Side-chain swaps in an antibody Fv directed at an Abiotrophia acetyltransferase

The starting design was an antibody Fv modelled against a GNAT family acetyltransferase from Abiotrophia. It sat across the target's first strand, the loop after it and the neighbouring helices.

Target sequence: MPDKQDVEVIIRQAEVGDARAILGMLSQIRQESPYVVLADNADDVEAQVTIIEQYDQHPHALMLVSEVDGQLVGFATVQPQNLPALAHVAEIGVCLIAEYWGYGIGSLLMETMLDFAQEVGLRVLHLEVIADNLPAIGLYKKFDFQERGRLTQRVARGGRYYDTILMEHVLRDADQ

Starting design: VH: EVQLQQSGTVLARPGASVKMSCEASGYSLTKYTVHWVKQRPGQGLEWIGAIFTIIGNASYIQKFKGKAKLTAVTSTTSVYMELSSLTNEDSAVYYCTLREGIAGDPYWGQGTLVTVSA VL: EIVLTQSPVTLSVTPGDSVSLSCRASRDLSYFLHWFQQTSHESPRLLIKYASTLESGIPSRFSGSGSGTDFTLSINSVETEDFGMYFCQQRADSKHTFGGGTKLEIK

The predicted pose of the binder on its target:
Amino acid sequence: MPDKQDVEVIIRQAEVGDARAILGMLSQIRQESPYVVLADNADDVEAQVTIIEQYDQHPHALMLVSEVDGQLVGFATVQPQNLPALAHVAEIGVCLIAEYWGYGIGSLLMETMLDFAQEVGLRVLHLEVIADNLPAIGLYKKFDFQERGRLTQRVARGGRYYDTILMEHVLRDADQ
Amino acid sequence: EVQLQQSGTVLARPGASVKMSCEASGYSLTKYTVHWVKQRPGQGLEWIGAIFTIIGNASYIQKFKGKAKLTAVTSTTSVYMELSSLTNEDSAVYYCTLREGIAGDPYWGQGTLVTVSA
Amino acid sequence: EIVLTQSPVTLSVTPGDSVSLSCRASRDLSYFLHWFQQTSHESPRLLIKYASTLESGIPSRFSGSGSGTDFTLSINSVETEDFGMYFCQQRADSKHTFGGGTKLEIK
Repeated sequence: MPDKQDVEVIIRQAEVGDARAILGMLSQIRQESPYVVLADNADDVEAQVTIIEQYDQHPHALMLVSEVDGQLVGFATVQPQNLPALAHVAEIGVCLIAEYWGYGIGSLLMETMLDFAQEVGLRVLHLEVIADNLPAIGLYKKFDFQERGRLTQRVARGGRYYDTILMEHVLRDADQ
Repeated sequence: EVQLQQSGTVLARPGASVKMSCEASGYSLTKYTVHWVKQRPGQGLEWIGAIFTIIGNASYIQKFKGKAKLTAVTSTTSVYMELSSLTNEDSAVYYCTLREGIAGDPYWGQGTLVTVSA
Repeated sequence: EIVLTQSPVTLSVTPGDSVSLSCRASRDLSYFLHWFQQTSHESPRLLIKYASTLESGIPSRFSGSGSGTDFTLSINSVETEDFGMYFCQQRADSKHTFGGGTKLEIK
């Protein structure tokens, strides 16, 4: 096993050239865990290109990838609502290839999303996470996300039903 | 319209360092990546690296690791590149470019000429 | 790191000639390959994006083709303003490398 303490991690915006690699990474993540709650936008590279473009064009949206030695290993999004009354709110998501948990990559993705959200004037970030996904819940709690509710049997997968936890983080505006 | 203004010509001696700037204007720049490109006189374009300005995280092609250092100041439109341990091989024009959307044209700065001579 | 090999290195032609410039990649780029022109001391200008899409404002005598690892820039009836350098650039990964360039010069 290589020593991963010295792994160089790059956090950056997704680009259209990443489309195929993102789909491959997400497919691997779905195979590794039943707990990833992401829209499955088909295996079509062109659909993924369109999604990347949409995130790039929206001033309150962000799509991040994390890279180790040229391989995409993590994915994170800030997804705003389209309704003007909700323009100050965004949903976030984070996922990583299992091999790369435990190196602080999730924390770097969270830091980047929080910094972005603060800069663009978002006021509340929220997420929905499967209740059994304890590593993800731990990461969100580390960044001061608070549980606000539980939805019963929200997700069906593999003949099982899973509760989800609603969590949010209220961004502190530096209104000083 | 986005405009990129780069700092002026630099004359330097071998072994010195130089720091040049690239300032973007004319756009609300909350998430963007600045790329840097080298061109020696009469030669081709070399991609050096890029910096995602929100986190200040930079990536480099292997040739420029340790040679170039990209920095950005959070909440500003300025990005910097420092070249260290200069040699004659570093004499070139250095361009910054800003990506306009994922499908659009990059905007190019006017270039910064660096001349390294004894 | 993705390597782009452009050929020929130099192409000498008379105005009115039609030419093709090659760019070959060390791995599959799909269509994430762009072509730039540089005709003097000015910054490069984008001609073709995504292998075959002509950039707005670029004359229709320029066209691009190819996918995967083999790409071609074609100039139908070269005009005097077309002489200069042509570069391909890949954006299929995070390190947006360029080819070595092709010099189009007057014969």

All structures were computed, and every binding outcome was inferred from them rather than measured. Binder residues carry the prefix H: or L: for the heavy or light chain, and target residues carry none. Numbering is sequential along each chain and follows no antibody scheme.

The second heavy-chain loop lay along Ile10 to Gln13, H:Lys31 hydrogen-bonded to the backbone of Tyr55, Asp56, His58 and Ala61, and the third heavy-chain loop reached Glu15 and Asp56. The light chain covered Val16 and Gly17 and extended to Glu46 and Glu67. Each design was made from the best one so far, called the template.

The first swap, L:Ser94→Lys, replaced a serine that rested on Arg12 and hydrogen-bonded to Glu67. When it was introduced, predicted binding declined sharply, and the serine was kept. The lysine formed a salt bridge with Glu67, but heavy-chain contacts with Ile10 and Val120 were lost. A long, positive side chain may have been hard to accommodate beside Arg12.

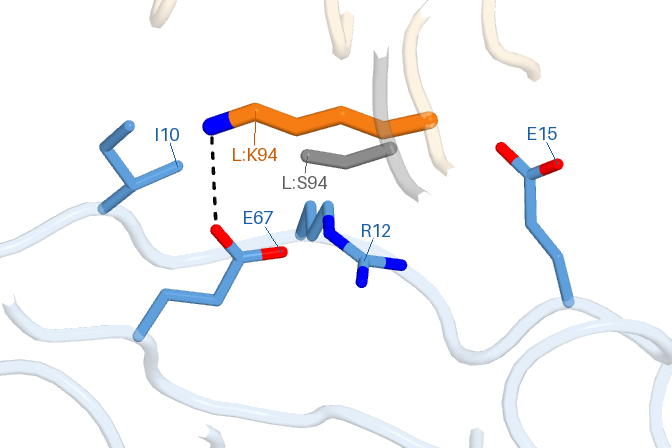
L:Ser94→Lys near Arg12 and Glu67, with the old side chain gray, the new one orange and target residues blue. Each close-up shows one of several predicted models, with close polar atoms joined by dashes; a bond that most other predictions lack is treated as absent in the text.

In H:Thr30→Pro/H:Phe52→Tyr/H:Asn57→Ser, the threonine had touched Val120, the phenylalanine Arg12, Gln13 and Leu64, and the asparagine Ile10 and the Ile11 backbone. Predicted affinity went up, and this design became the template. The proline met Pro59, the tyrosine added a hydrogen bond to Glu15, and the serine kept the bond to Ile11 with a shorter side chain. No single swap could be credited.

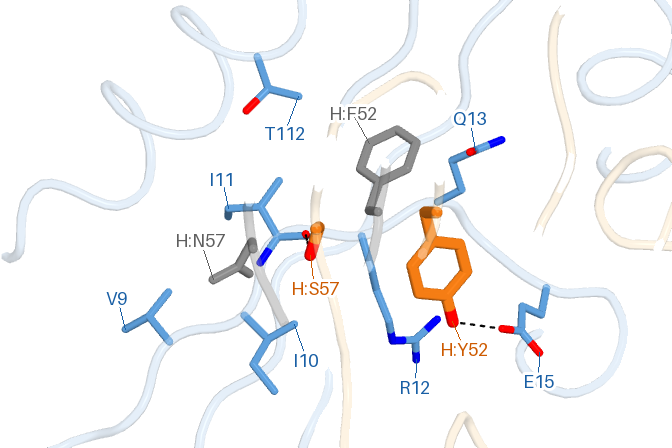
H:Phe52→Tyr/H:Asn57→Ser beside Ile11, Arg12, Gln13 and Glu15.

L:Ser30→Tyr/L:Ala92→Leu enlarged two residues that only grazed Arg20 and Gly17, respectively. The pair had essentially no effect on modelled binding and was not retained. The tyrosine reached Arg20 and Val45, the leucine stayed peripheral, and H:Tyr52 lost its bond to Glu15. Added bulk at this edge seemed to offer little.

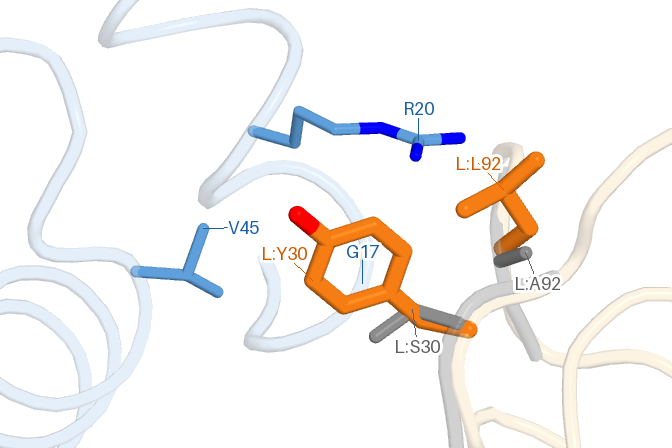
L:Ser30→Tyr/L:Ala92→Leu with Gly17, Arg20 and Val45.

H:Ser57→Gly removed the hydroxyl that bonded to the Ile11 backbone. What followed was an impairment of predicted binding, so the serine stayed. Glycine made no lasting contact, suggesting that the bond to the strand was useful, although added loop flexibility could also have contributed.

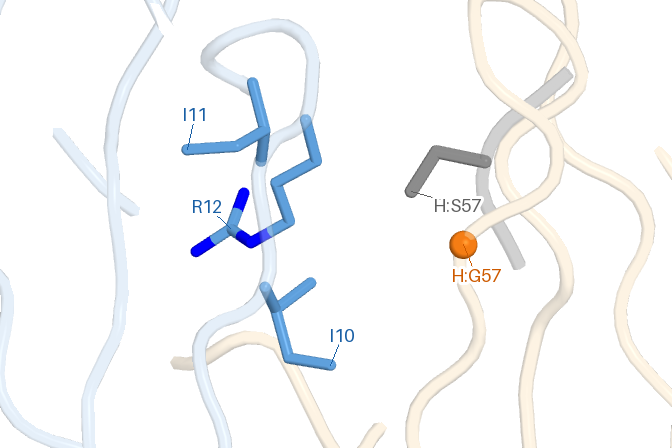
H:Ser57→Gly beside Ile10, Ile11 and Arg12.

H:Ile102→Thr/H:Ala103→Thr altered the third heavy-chain loop. The isoleucine had lain against Glu15 and Asp56, bonding to the latter through its backbone, while the alanine brushed Val16, Glu53 and Asp56. The design was a predicted improvement on the template and replaced it. Both threonines bonded to Asp56 through side chain and backbone, and H:Thr102 also bonded to the Ala14 backbone. Small hydrogen-bond donors probably suited this carboxylate better than hydrocarbon did.

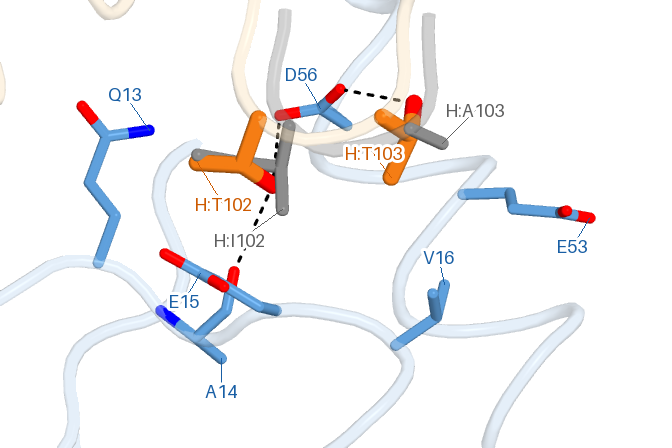
H:Ile102→Thr/H:Ala103→Thr among Ala14, Glu15, Glu53 and Asp56.

H:Tyr52→Asn/L:Tyr50→Leu exchanged two rings, the first on Arg12, Gln13 and Glu15 and the second on Val16. Computed binding strength was far lower than for the template, and both tyrosines remained. The asparagine made only a hydrogen bond to Gln13, and the leucine had no stable contact. Lost aromatic packing was the likely cause, though the share of each site was unclear.

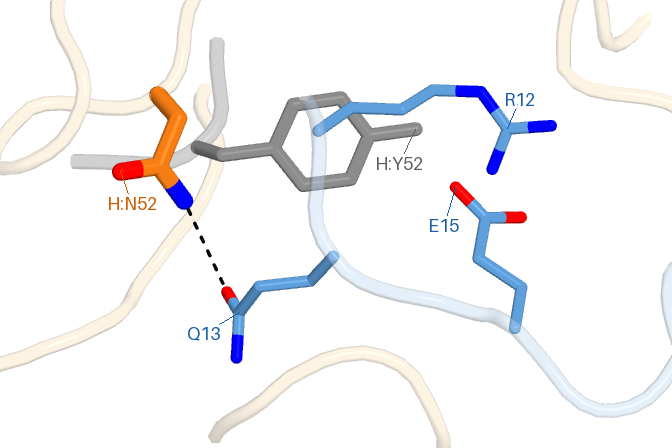
H:Tyr52→Asn with Arg12, Gln13 and Glu15.

H:Tyr52→Gln/H:Ile54→Trp/H:Ile55→Leu changed the same heavy-chain tyrosine along with two isoleucines, one on Phe116 and Glu119, the other on Arg12 and Thr112. With these swaps, predicted binding declined, and the template stood. The tryptophan spread over Leu62, Thr112, Asp115 and Phe116, but the glutamine engaged only Gln13 and the leucine only Arg12. Any benefit from the large ring was apparently outweighed.

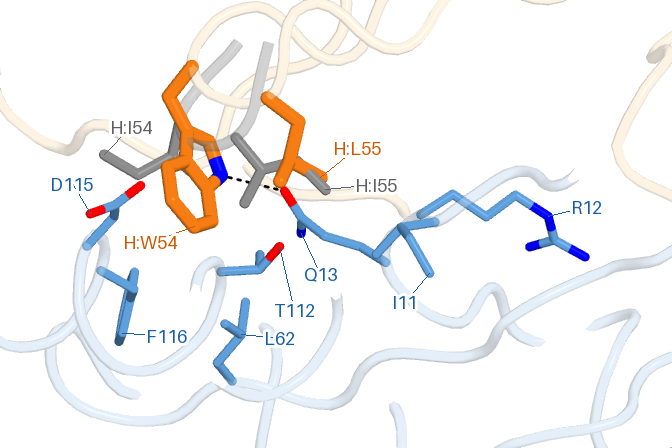
H:Ile54→Trp/H:Ile55→Leu near Arg12, Leu62, Thr112 and Phe116.

In H:Leu29→Met/H:Pro30→Ser, the leucine had touched Gln57 and the proline Pro59 and Val120. Predicted affinity stayed about level, and neither swap was adopted. The methionine left the interface and the serine merely skimmed Pro59, so these outer contacts probably mattered little.

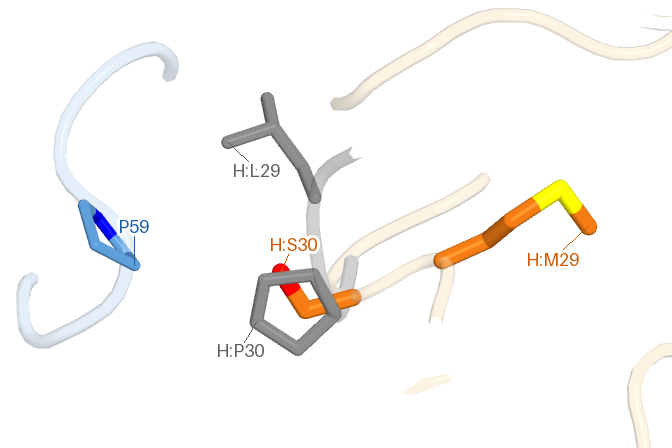
H:Leu29→Met/H:Pro30→Ser near Pro59, with the old binder laid onto the new pose.

H:Tyr52→His put a smaller ring where tyrosine had covered Arg12, Gln13 and Glu15. The swap was computed to be unfavorable and was dropped. Histidine still touched Arg12 and Gln13 but no longer reached Glu15, and H:Lys31 lost contact with Phe116. Together with the asparagine and glutamine designs, this suggested a preference for a large aromatic surface.

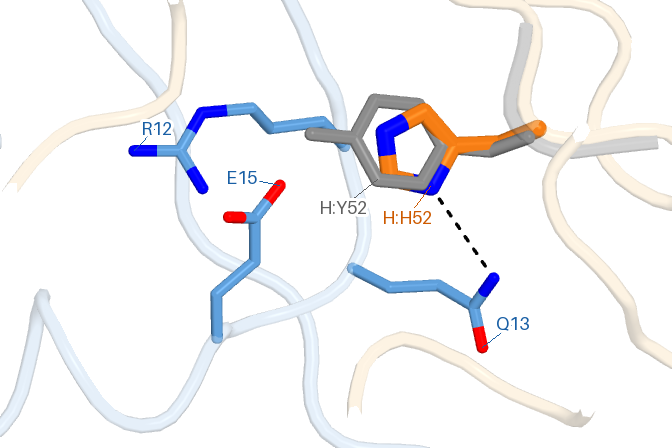
H:Tyr52→His with Arg12, Gln13 and Glu15.

The binder was next changed by L:Arg91→Trp, at an arginine that formed a salt bridge with Glu15. Little net effect on binding was predicted, and the arginine stayed. The tryptophan only grazed Gly17. The salt bridge appeared dispensable, perhaps because Glu15 had other partners.

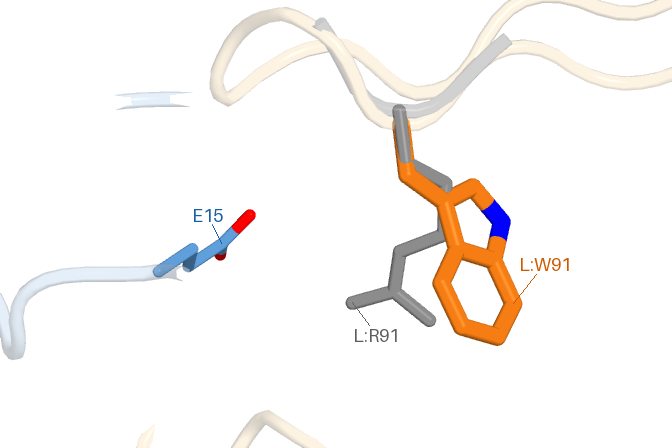
L:Arg91→Trp beside Glu15.

L:Tyr31→Lys/L:Arg91→Leu replaced that arginine again, along with a tyrosine that lay against Glu46 and hydrogen-bonded to it. Modelled binding showed no real change from the template, which was retained. The lysine formed a salt bridge with Glu46, plausibly trading one polar contact for another, while the leucine gave up Glu15 as tryptophan had.

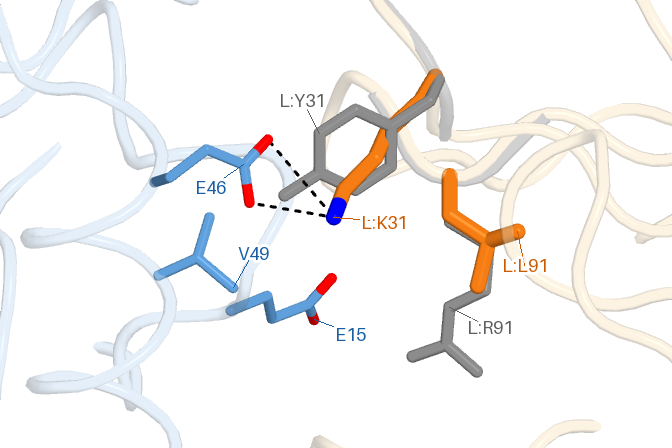
L:Tyr31→Lys/L:Arg91→Leu with Glu15, Glu46 and Val49.

In H:Gly101→Arg/H:Thr103→Tyr, the glycine had scarcely met Asp56, whereas the threonine had hydrogen-bonded to it. Expected binding strength was lower than for the template, and the pair was discarded. The arginine bonded to the backbone of Asp56 and Gln57, but the tyrosine lay on Val16 and Glu53 instead of Asp56, and H:Thr102 lost its bond to Ala14. Disruption of the compact threonine network was a likely explanation.

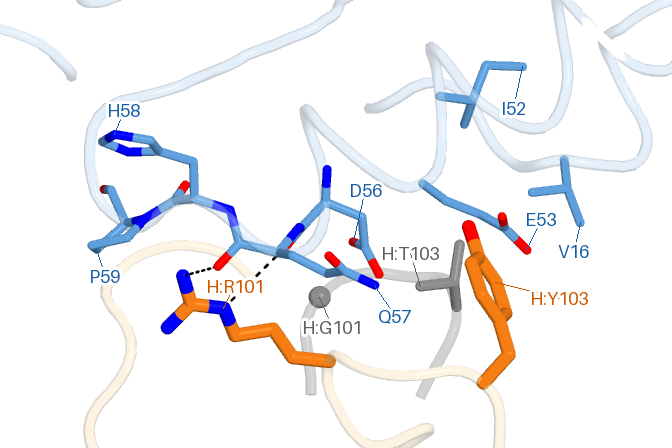
H:Gly101→Arg/H:Thr103→Tyr among Val16, Glu53, Asp56 and Gln57.

H:Leu29→Ser shortened the side chain resting on Gln57. When it was introduced, predicted binding held roughly steady, and the template was unchanged. Like methionine, serine made no persistent contact, again implying a minor role for this position.

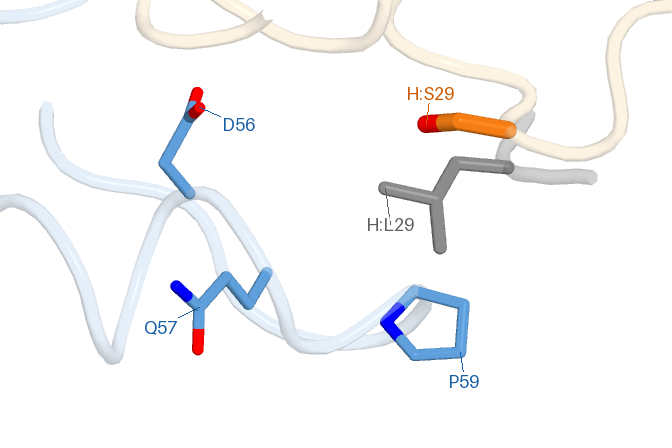
H:Leu29→Ser near Asp56, Gln57 and Pro59.

H:Ser57→Leu/L:Tyr31→Glu/L:Tyr50→Val altered partners of the Ile11 backbone, Glu46 and Val16, respectively. Predicted affinity fell steeply, and the design was set aside. The binder shifted on the target, both new light-chain residues were out of contact, and H:Tyr52 left Arg12 and Glu15. The leucine touched Ile11 and Arg12 without a hydrogen bond. That missing bond, repulsion from Glu46 and the loss of a ring on Val16 may all have contributed.

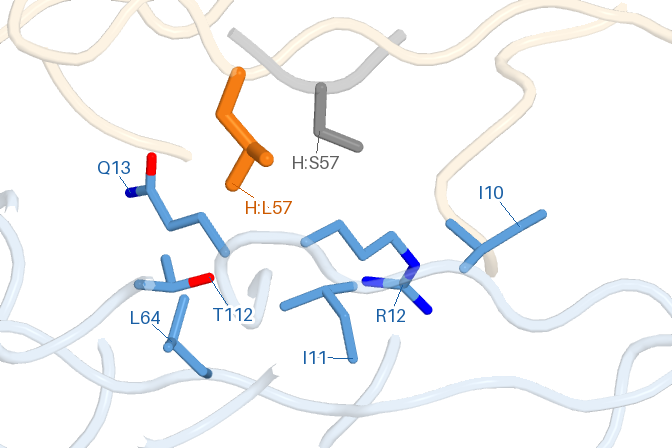
H:Ser57→Leu beside Ile10, Ile11 and Arg12.

H:Ile55→Ser replaced a hydrophobic residue lying against Arg12 and Thr112. The swap was computed to be favorable and was carried forward. The serine touched Ile11 and hydrogen-bonded to its backbone, as H:Ser57 also did, suggesting that this strand edge preferred a small polar partner. H:Tyr52 gained contact with Ile10 while losing Gln13 and its bond to Glu15, so that bond seemed inessential.

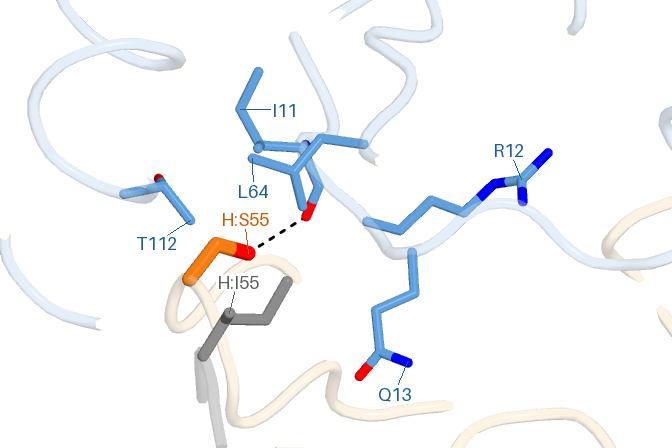
H:Ile55→Ser with Ile11, Arg12 and Thr112.

H:Ser55→Val exchanged the serine bonded to Ile11 for a small branched residue. An impairment of predicted binding followed, and the serine was kept. Valine touched Thr112 but could not make the hydrogen bond. Since both valine and isoleucine trailed serine, the hydroxyl was probably what counted.

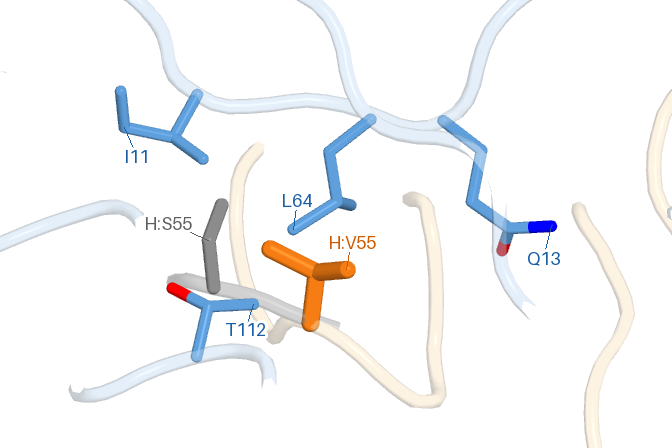
H:Ser55→Val with Ile11, Leu64 and Thr112.

The best design overall carried H:Thr30→Pro/H:Phe52→Tyr/H:Ile55→Ser/H:Asn57→Ser/H:Ile102→Thr/H:Ala103→Thr and an unchanged light chain. It was predicted to bind far better than the starting design, and its interface was modelled with confidence.

Final design: VH: EVQLQQSGTVLARPGASVKMSCEASGYSLPKYTVHWVKQRPGQGLEWIGAIYTISGSASYIQKFKGKAKLTAVTSTTSVYMELSSLTNEDSAVYYCTLREGTTGDPYWGQGTLVTVSA VL: EIVLTQSPVTLSVTPGDSVSLSCRASRDLSYFLHWFQQTSHESPRLLIKYASTLESGIPSRFSGSGSGTDFTLSINSVETEDFGMYFCQQRADSKHTFGGGTKLEIK

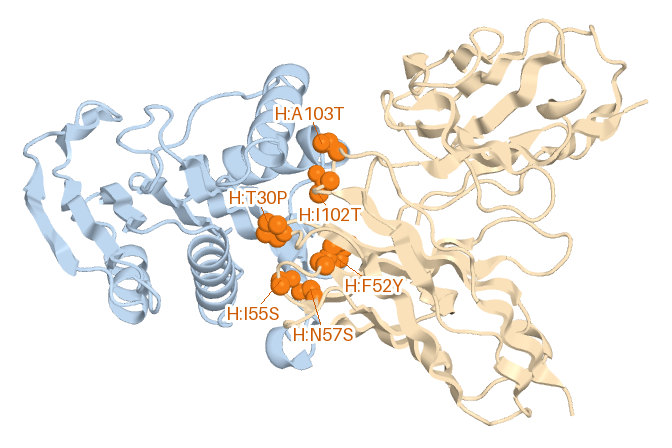
The whole final complex, with the target pale blue, the binder pale orange and side chains that differ from the start as orange spheres.

For this target, the predictions favored small hydroxyl side chains at two sites: serines at H:55 and H:57 facing the Ile11 backbone, and threonines at H:102 and H:103, introduced as a pair, around Asp56. They also favored a large aromatic ring at H:52 over Arg12, serine rather than lysine at L:94, and possibly tyrosine at L:50 on Val16, though this was never changed alone. H:Lys31 on the backbone around Asp56 and H:Ile54 on Leu62, Leu64 and Phe116 also lay within the modelled interface, but their contributions were not isolated. H:29, H:30 and L:91 tolerated the swaps tried, as did L:31 when lysine faced Glu46. The predictions argued against shrinking the ring at H:52, replacing the heavy-chain hydroxyl residues with glycine or with hydrophobic or bulky side chains, and, more tentatively, placing like charges beside Arg12 or Glu46.